# Substitutions in a minibinder against YceI

The target is the polyisoprenoid-binding protein YceI from Chitinophagaceae.

Target sequence: MKAVFTAIVLLTGFFTLNAQQYKPVDEQSEVKFTIKNFGINTNGTLNGLKGTIKFDPANLSASSFNVTVDVNTINTGVDGRDNHLRREEYFDVAKYPLIRFVSSSIEKNGNSYIAKGNLTIKAVTKSISIPFTVNRSADEIIFSGEFNINRKDFGVGGSSAVMGSNVDVSLKVSAVKE

Starting binder sequence: MSVRERVYRRLREELEKNPDLTPDEKRQLLDAFEYAVDTGQLDALLQSQNPIVRRNRALLERFAAEVQSQ

Predicted complex (target, then binder):
């Protein structure tokens, strides 16, 4: 009786304790943002994507995201703007080189998913929800999501005569099994 | 000190002397000017419909002329 119970517990425990782990592939991923600049959309990118992705659609309770991007890589296509955004008044990259997202839960939402978690920019952490879809192949997984933030909520500049406060973010995260 | 840094410092000094501007308005005007210089968008700044820029256009035009004369 006890030996049979122990074997069942080990099998179910091993299965329920783990979700497939993936490593982001920065060079195949894309973190894009859009902000108004004198009322006109300006696009930018962030790179240096790193972290740990655990995802199993059959075991969302064991799934999690803990990822960063390197703010030093900010690129809007204009060197002067990129340098301006690195200043203390904006991203203050000398002090805060990373943006981090740490999921608290991943939930199914029809044919898609929602990652609820904490976004940290500079010294400010805010709860956000990131809706996303998944495209899987044998060895690769692609997460695609979108969200928006108000940059002023994170202390990334104040009220501005030139730059809008709404930032639209588009994510394409390519990752491989570990 | 670079030419741009000298212009930015003199603009800051001029803004600090203006009793009709709040500290936040002074910050916004200086940031907008520096941003426009750094991005090559001084013309867009000087044509802006933003109320604080419009009210201070003559001042911004003076300092823009200094940058552009370099």
């Amino acid at each position: 009786m006890k030996a049979v119970f122990t074997a069942i517990v080990l099998l179910t425990g091993f299965f329920t304790l783990n979700a497939q782990q993936y490593k982001p592939v920065d060079e195949q991923s894309e973190v894009k943002f859009t902000i108004k600049n004198f009322g006109i959309n300006t696009n930018g990118t962030l790179n240096g994507l790193k972290g740990t992705i655990k995802f199993d659609p059959a075991n969302l309770s064991a799934s999690s995201f803990n990822v960063t991007v390197d703010v030093n890589t900010i690129n809007t296509g204009v060197d002067g703007r990129d340098n301006h955004l690195r200043r203390e008044e904006y991203f203050d990259v000398a002090k805060y080189p990373l943006i981090r997202f740490v999921s608290s839960s991943i939930e199914k939402n029809g044919n898609s998913y929602i990652a609820k978690g904490n976004l940290t920019i500079k010294a400010v952490t805010k709860s956000i929800s990131i809706p996303f879809t998944v495209n899987r192949s044998a060895d690769e997984i692609i997460f695609s999501g979108e969200f928006n933030i108000n940059r002023k909520d994170f202390g990334v500049g104040g009220s501005s005569a030139v730059m809008g406060s709404n930032v639209d973010v588009s994510l394409k995260v390519s990752a491989v099994k570990e | 000190m670079s030419v741009r840094e000298r212009v930015y410092r003199r603009l800051r000094e001029e803004l600090e002397k203006n009793p009709d501007l709040t500290p936040d308005e002074k910050r916004q005007l200086l940031d907008a000017f520096e941003y426009a210089v750094d991005t090559g968008q001084l013309d867009a700044l000087l044509q802006s419909q933003n109320p604080i820029v419009r009210r201070n256009r003559a001042l911004l035009e003076r300092f823009a002329a200094e940058v552009q004369s370099q």

All structures and binding effects described here come from prediction, and none has been measured.

## Design 1: Asp31 to Gly

Carrying Asp31 to Gly, the binder is predicted to bind far more weakly than the starting sequence, which is our first working design. Asp31, in the binder's second helix, hydrogen bonds to target His84 and Tyr90 and rests against the Tyr90 ring. With glycine, the binder cannot be placed reliably on the target. Glycine removes the side chain and tends to destabilize helices, and either effect could contribute. Asp31 stays.

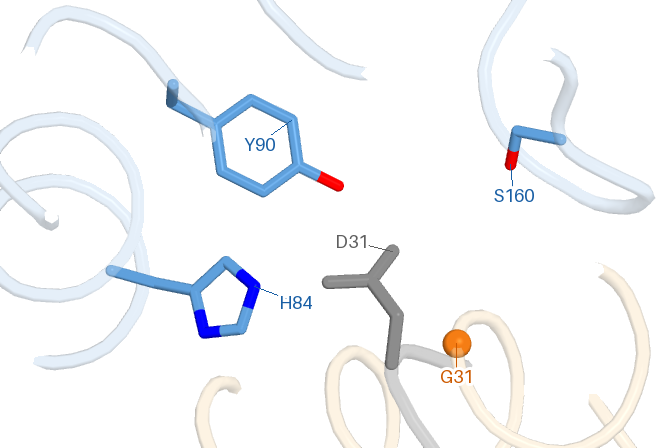
Asp31 to Gly near target His84, Tyr90 and Ser160, with the old side chain in gray, the new in orange and target residues in blue. Here and below, any dashes link polar atoms that lie close in one sampled model; the discussion ignores those that don't recur across predictions.

## Design 2: Glu34 to Tyr and Asp38 to Glu

Glu34 to Tyr and Asp38 to Glu modify the binder together, and its predicted affinity falls. Both original residues, on the second helix, form salt bridges with target Arg87, and Asp38 also hydrogen bonds to target His84 and lies against Gly80. Afterward, Tyr34 leans on His84, Glu38 only grazes Gly80, and binder Asp31 no longer packs against target Tyr90. Leaving Arg87 without its acidic partners is a likely cost. Neither substitution is kept.

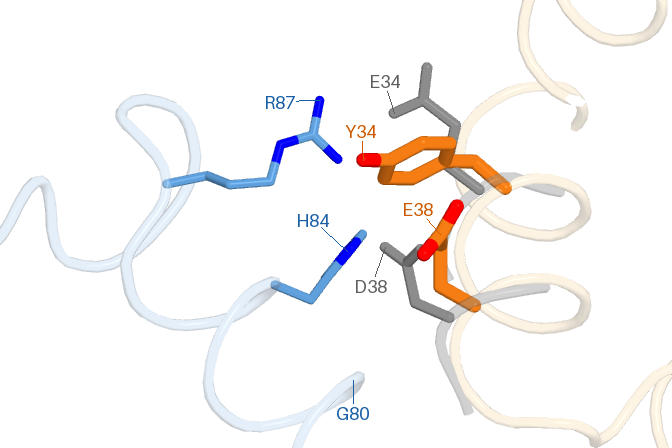
Glu34 to Tyr and Asp38 to Glu, with target Gly80, His84 and Arg87.

## Design 3: Asp38 to Glu

The short version for Asp38 to Glu alone: likely no change in binding. Although longer, glutamate preserves the contacts with target Gly80 and His84 and the salt bridge to Arg87. This suggests that the previous loss came from Tyr34, alone or in combination with Glu38. With nothing gained, the working design retains Asp38.

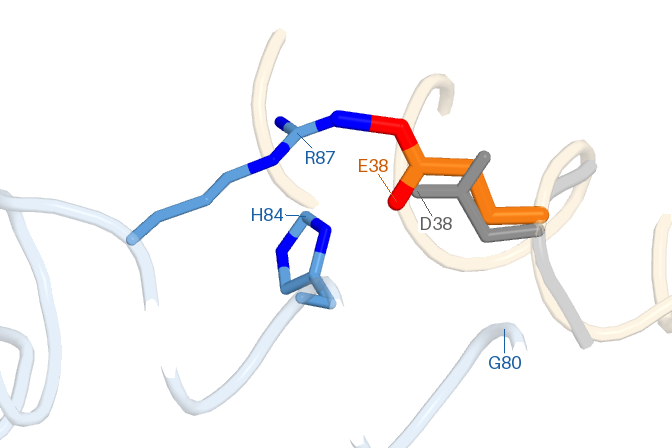
Asp38 to Glu, with target Gly80, His84 and Arg87.

## Design 4: Arg27 to Asp

The Arg27 to Asp variant is modelled as a worse binder than the working design. From the second helix, Arg27 reaches a target loop, lying against Gly158 and hydrogen bonding to the backbone of Ser159. Aspartate is much shorter and cannot donate that bond, which may be why the binder settles differently, with Asp27 just brushing target His84. Arg27 remains.

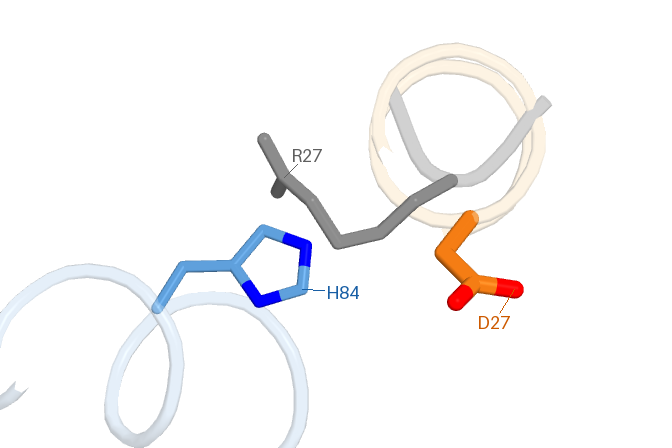
Arg27 to Asp near target His84, with the old binder laid onto the new pose.

## Design 5: Thr39 to Glu

At first look, Thr39 to Glu seems to hurt predicted binding. Thr39, late in the second helix, sits against target Arg81. An acid might seem a natural partner for arginine, but Glu39 finds no lasting contact and the binder shifts position. The site may lack room for a long, charged side chain. The substitution is dropped.

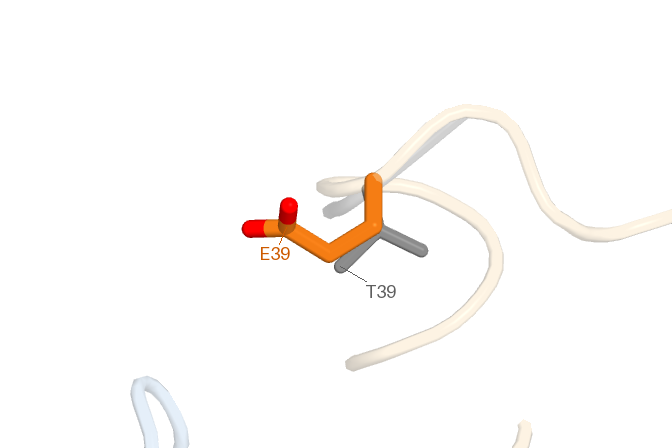
Thr39 to Glu, with the old binder laid onto the new pose and no target residue close enough to draw.

## Design 6: Asp31 to Leu

With Asp31 to Leu, computed affinity for the target worsens. Leucine suits a helix but cannot make aspartate's hydrogen bonds to target His84 and Tyr90. The binder adopts another pose, where Leu31 meets target Val78. Taken with the glycine result, this suggests that aspartate's polar group helps position the working design, so it stays.

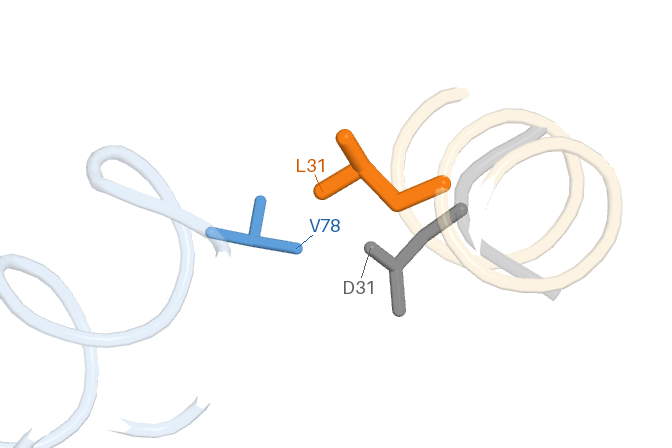
Asp31 to Leu near target Val78, with the old binder laid onto the new pose.

## Design 7: Glu34 to Asp

Carrying Glu34 to Asp, the binder forms a stronger predicted interaction than the working design does. The shorter acid preserves the salt bridge with target Arg87 and adds packing against His84, so it may fit this part of the target helix more snugly. Meanwhile Arg4, in the binder's first helix, ends up near target Arg87, bringing two positive charges together. Asp34 enters the working design.

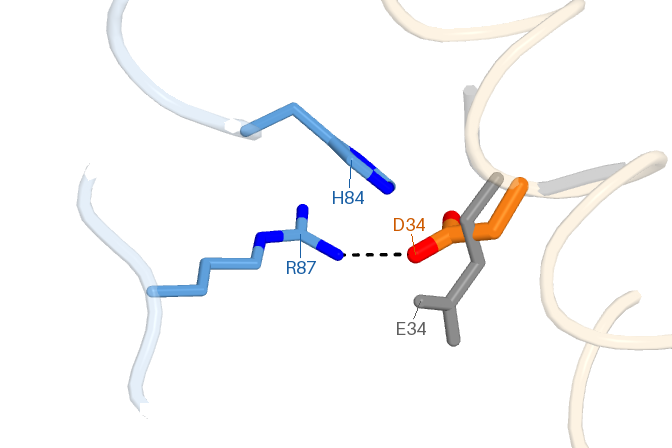
Glu34 to Asp, with target His84 and Arg87.

## Design 8: Ala44 to Pro

When Ala44 to Pro is introduced, expected affinity falls. Both residues touch target Phe38 from the binder's third helix, so the contacts do not explain the loss. Proline restricts the backbone and lacks an amide hydrogen, and it may distort this helix. Ala44 is retained.

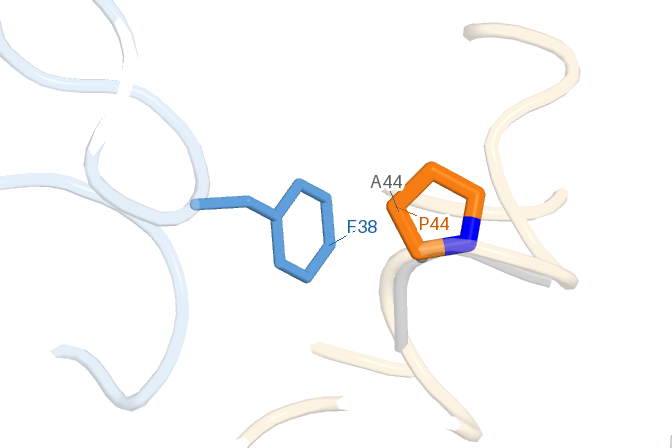
Ala44 to Pro, with target Phe38.

## Design 9: Gln49 to Lys

In short, Gln49 to Lys is predicted to leave binding about the same. Neither side chain makes a persistent target contact from this binder loop, so the added charge probably has little to act on. The working design keeps Gln49.

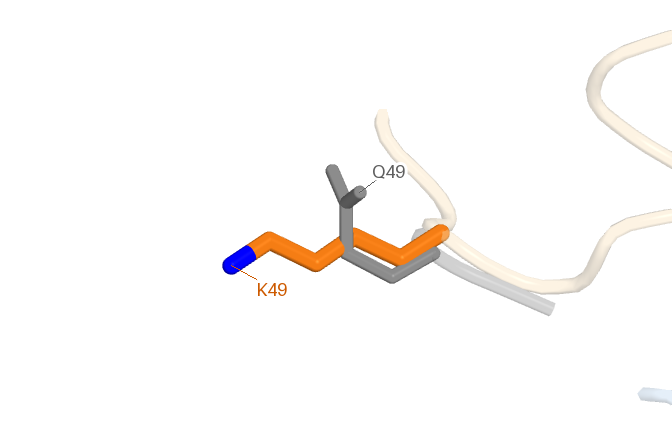
Gln49 to Lys, with no target residue close enough to draw.

## Design 10: Asp24 to Thr

The Asp24 to Thr variant is predicted to be a far worse binder than the working design. Asp24, early in the second helix, only skims target Ser159, and threonine has no stable contact. However, binder Arg27 also loses its hydrogen bond to the Ser159 backbone. Asp24 may orient that arginine or stabilize the start of the helix, a reminder that marginal contact need not mean a minor role. It stays.

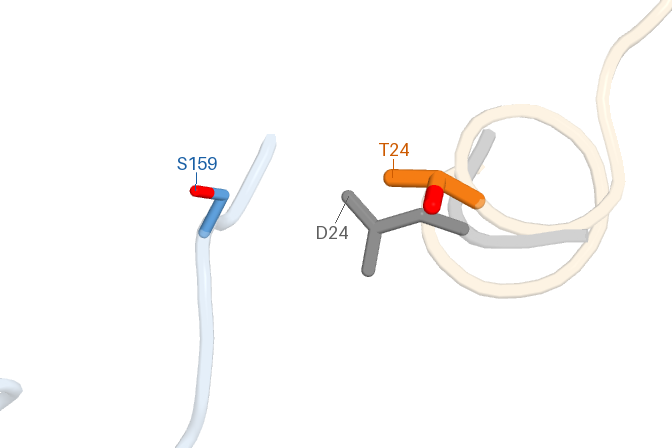
Asp24 to Thr, with target Ser159.

## Design 11: Ser48 to Ile and Val53 to Leu

The pairing of Ser48 to Ile and Val53 to Leu appears neutral for predicted binding. Ser48, in a loop, and Val53, in the fourth helix, each graze target Ala161. Now Ile48 packs against target Phe38 and Leu53 against Ala161, while binder Ala32 and Ala36 meet target Val162 and Phe38, respectively.

In exchange, binder Asp31 loses its hydrogen bond to target His84 and its packing on Tyr90, and binder Gln41 loses its bond to target Asn37. The gains and losses may cancel. Neither substitution is carried forward.

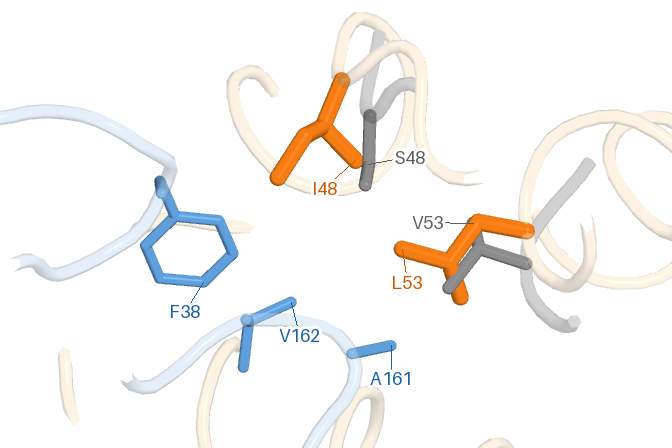
Ser48 to Ile and Val53 to Leu, with target Phe38, Ala161 and Val162.

## Design 12: Gln28 to Glu and Tyr35 to Gln

After Gln28 to Glu and Tyr35 to Gln, modelled affinity worsens sharply. On the second helix, Gln28 rests against target Ser159, while Tyr35 hydrogen bonds to target Asn37 and nestles among Asn37, Phe38, Arg81, His84, Val162 and Met163.

The variant docks differently. Gln35 bonds to the backbone of target Thr76, and Glu28 touches target Phe38 and Val162 and forms a salt bridge with Arg81. Removing the central aromatic ring is a plausible cause, though the paired change prevents a firm assignment. Both substitutions are discarded.

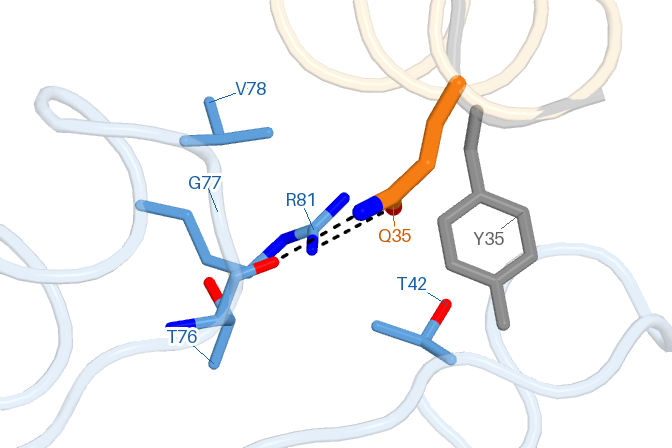
Tyr35 to Gln near target Thr42, Thr76, Gly77, Val78 and Arg81, with the old binder laid onto the new pose.

## Design 13: Asp34 to Tyr and Asn50 to Glu

Carrying Asp34 to Tyr and Asn50 to Glu, the binder is expected to bind far more weakly than the working design. Tyr34 still touches target His84 but offers Arg87 a hydrogen bond in place of a salt bridge. In the binder's loop, Asn50 sat against target Ala161, whereas Glu50 only brushes Ala161 and Gly39. Binder Asp31 also loses its hydrogen bonds to target His84 and Tyr90.

Binder Gln28 and Ala32 gain contacts with target Ala161 and Val162, and binder Arg4 moves away from Arg87, apparently without compensating. Both designs with Tyr34 fare poorly, consistent with a preference for an acid, though neither isolates it. The working design is unchanged.

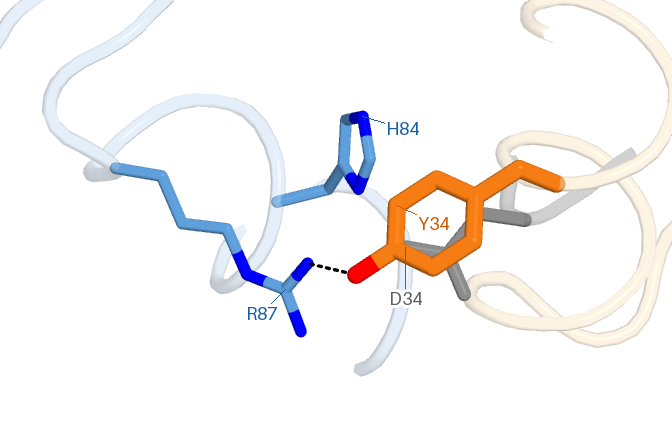
Asp34 to Tyr, with target His84 and Arg87.

## Design 14: Tyr35 to Asn and Asp38 to Tyr

Tyr35 to Asn and Asp38 to Tyr go in together, and predicted affinity drops steeply. Asn35 preserves the hydrogen bond to target Asn37 and touches Phe38 and Val162, but no longer reaches Arg81, His84 or Met163. Tyr38 lies against target Gly80, giving up the His84 hydrogen bond and Arg87 salt bridge.

Elsewhere, binder Asp34 comes away from His84, and target Glu89 pairs with binder Arg27 but sits near the like-charged Asp31. The lost ring and the lost acid could each be costly, and neither substitution is kept.

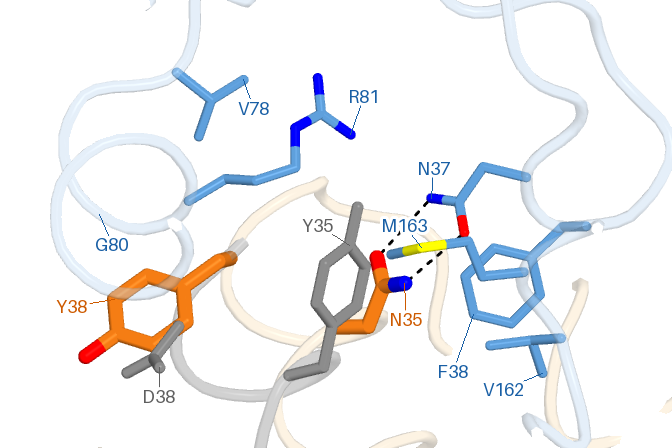
Tyr35 to Asn and Asp38 to Tyr, with target Asn37, Phe38, Val78, Gly80, Arg81, Val162 and Met163.

## Design 15: Arg4 to Asp and Ser48 to Val

The short version for Arg4 to Asp with Ser48 to Val: likely better binding. Asp4 has no regular target contact, but the positive charge beside target Arg87 is gone. Val48 trades serine's faint contact with target Ala161 for nonpolar packing against Phe38.

As in design 11, binder Ala32 and Ala36 gain packing, while Asp31 loses its bond to target His84 and its packing on Tyr90. Binder Gln41 switches its hydrogen bond from target Asn37 to Arg81. Reduced repulsion, better packing or both could explain the improvement. Both substitutions join the working design.

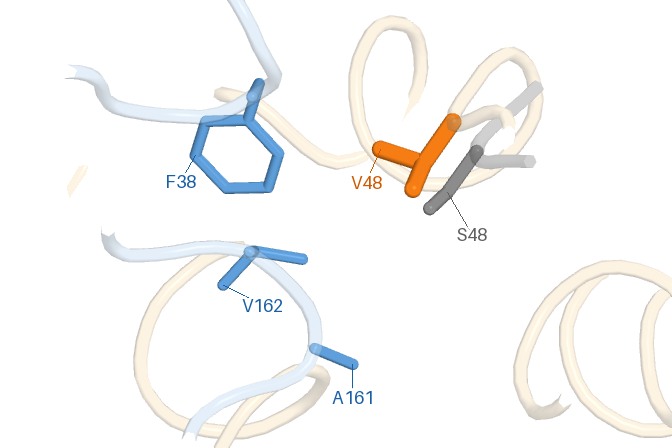
Ser48 to Val, with target Phe38, Ala161 and Val162.

## Design 16: Ala36 to Val

The Ala36 to Val variant is computed to be a much worse binder than the working design. Ala36, in the second helix, now lies against target Phe38, and with valine no trustworthy pose emerges. The branched side chain may crowd that ring or disturb the binder's own fold. Ala36 stays.

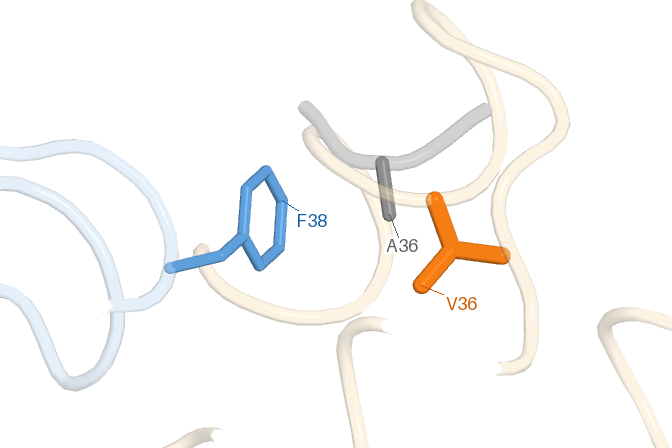
Ala36 to Val near target Phe38, with the variant laid onto the earlier design's pose.

## Design 17: Thr39 to Ser

On a quick look, Thr39 to Ser seems to help predicted binding. Serine still rests against target Arg81. In addition, binder Asp38 gains a backbone-to-backbone hydrogen bond with Arg81, and binder Val48 reaches target Val162. Removing a methyl group may let the helix settle closer, which also fits the poor result with the larger glutamate. Ser39 is adopted.

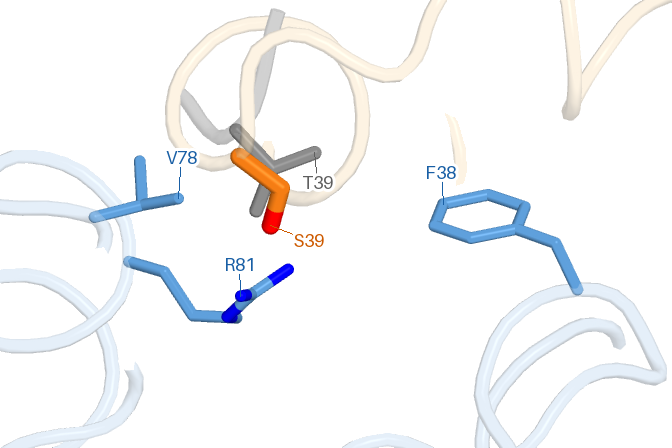
Thr39 to Ser, with target Phe38, Val78 and Arg81.

## What the target wants from a binder

The best design overall is design 17, which combines Arg4 to Asp, Glu34 to Asp, Thr39 to Ser and Ser48 to Val. It is predicted to bind far better than the starting sequence, with a confidently modelled interface.

Final binder sequence: MSVDERVYRRLREELEKNPDLTPDEKRQLLDAFDYAVDSGQLDALLQVQNPIVRRNRALLERFAAEVQSQ

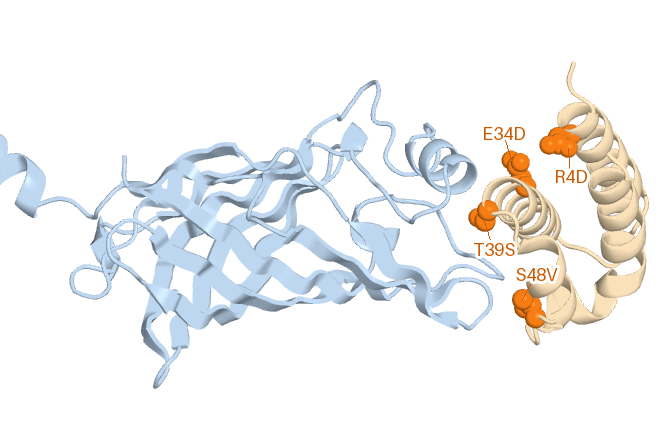
The final complex, with the target in pale blue, the binder in pale orange and side chains that differ from the start as orange spheres.

The predictions favor an interface built on the binder's second helix. At its center, aromatic Tyr35 bonds to target Asn37 and packs among Phe38, Arg81, His84 and Met163. Beside it, acids at binder positions 34 and 38 engage target His84 and Arg87. Aspartate is preferred at 34, while either acid served at 38 in the starting design.

Around target Phe38 and Val162, the models favor nonpolar packing from binder Ala32, Ala36, Ala44, Leu45 and Val48. Small residues suit positions 36 and 39, with Ser39 and Gln41 meeting target Arg81. Binder Arg27 and Gln28 hydrogen bond to the target backbone at Ser159 and Ala161, and Asn50 rests against Ala161. Binder Asp24 and Asp31 are worth retaining, since replacing them lowered predicted affinity, although neither is a main contact in the final complex.

The predictions argue against added bulk at binder positions 36 and 39, proline at 44 and an acid at 27. Less certainly, because these changes came in pairs, they disfavor losing the ring at 35, replacing either acid at 34 or 38 with tyrosine, and leaving a positive charge near target Arg87.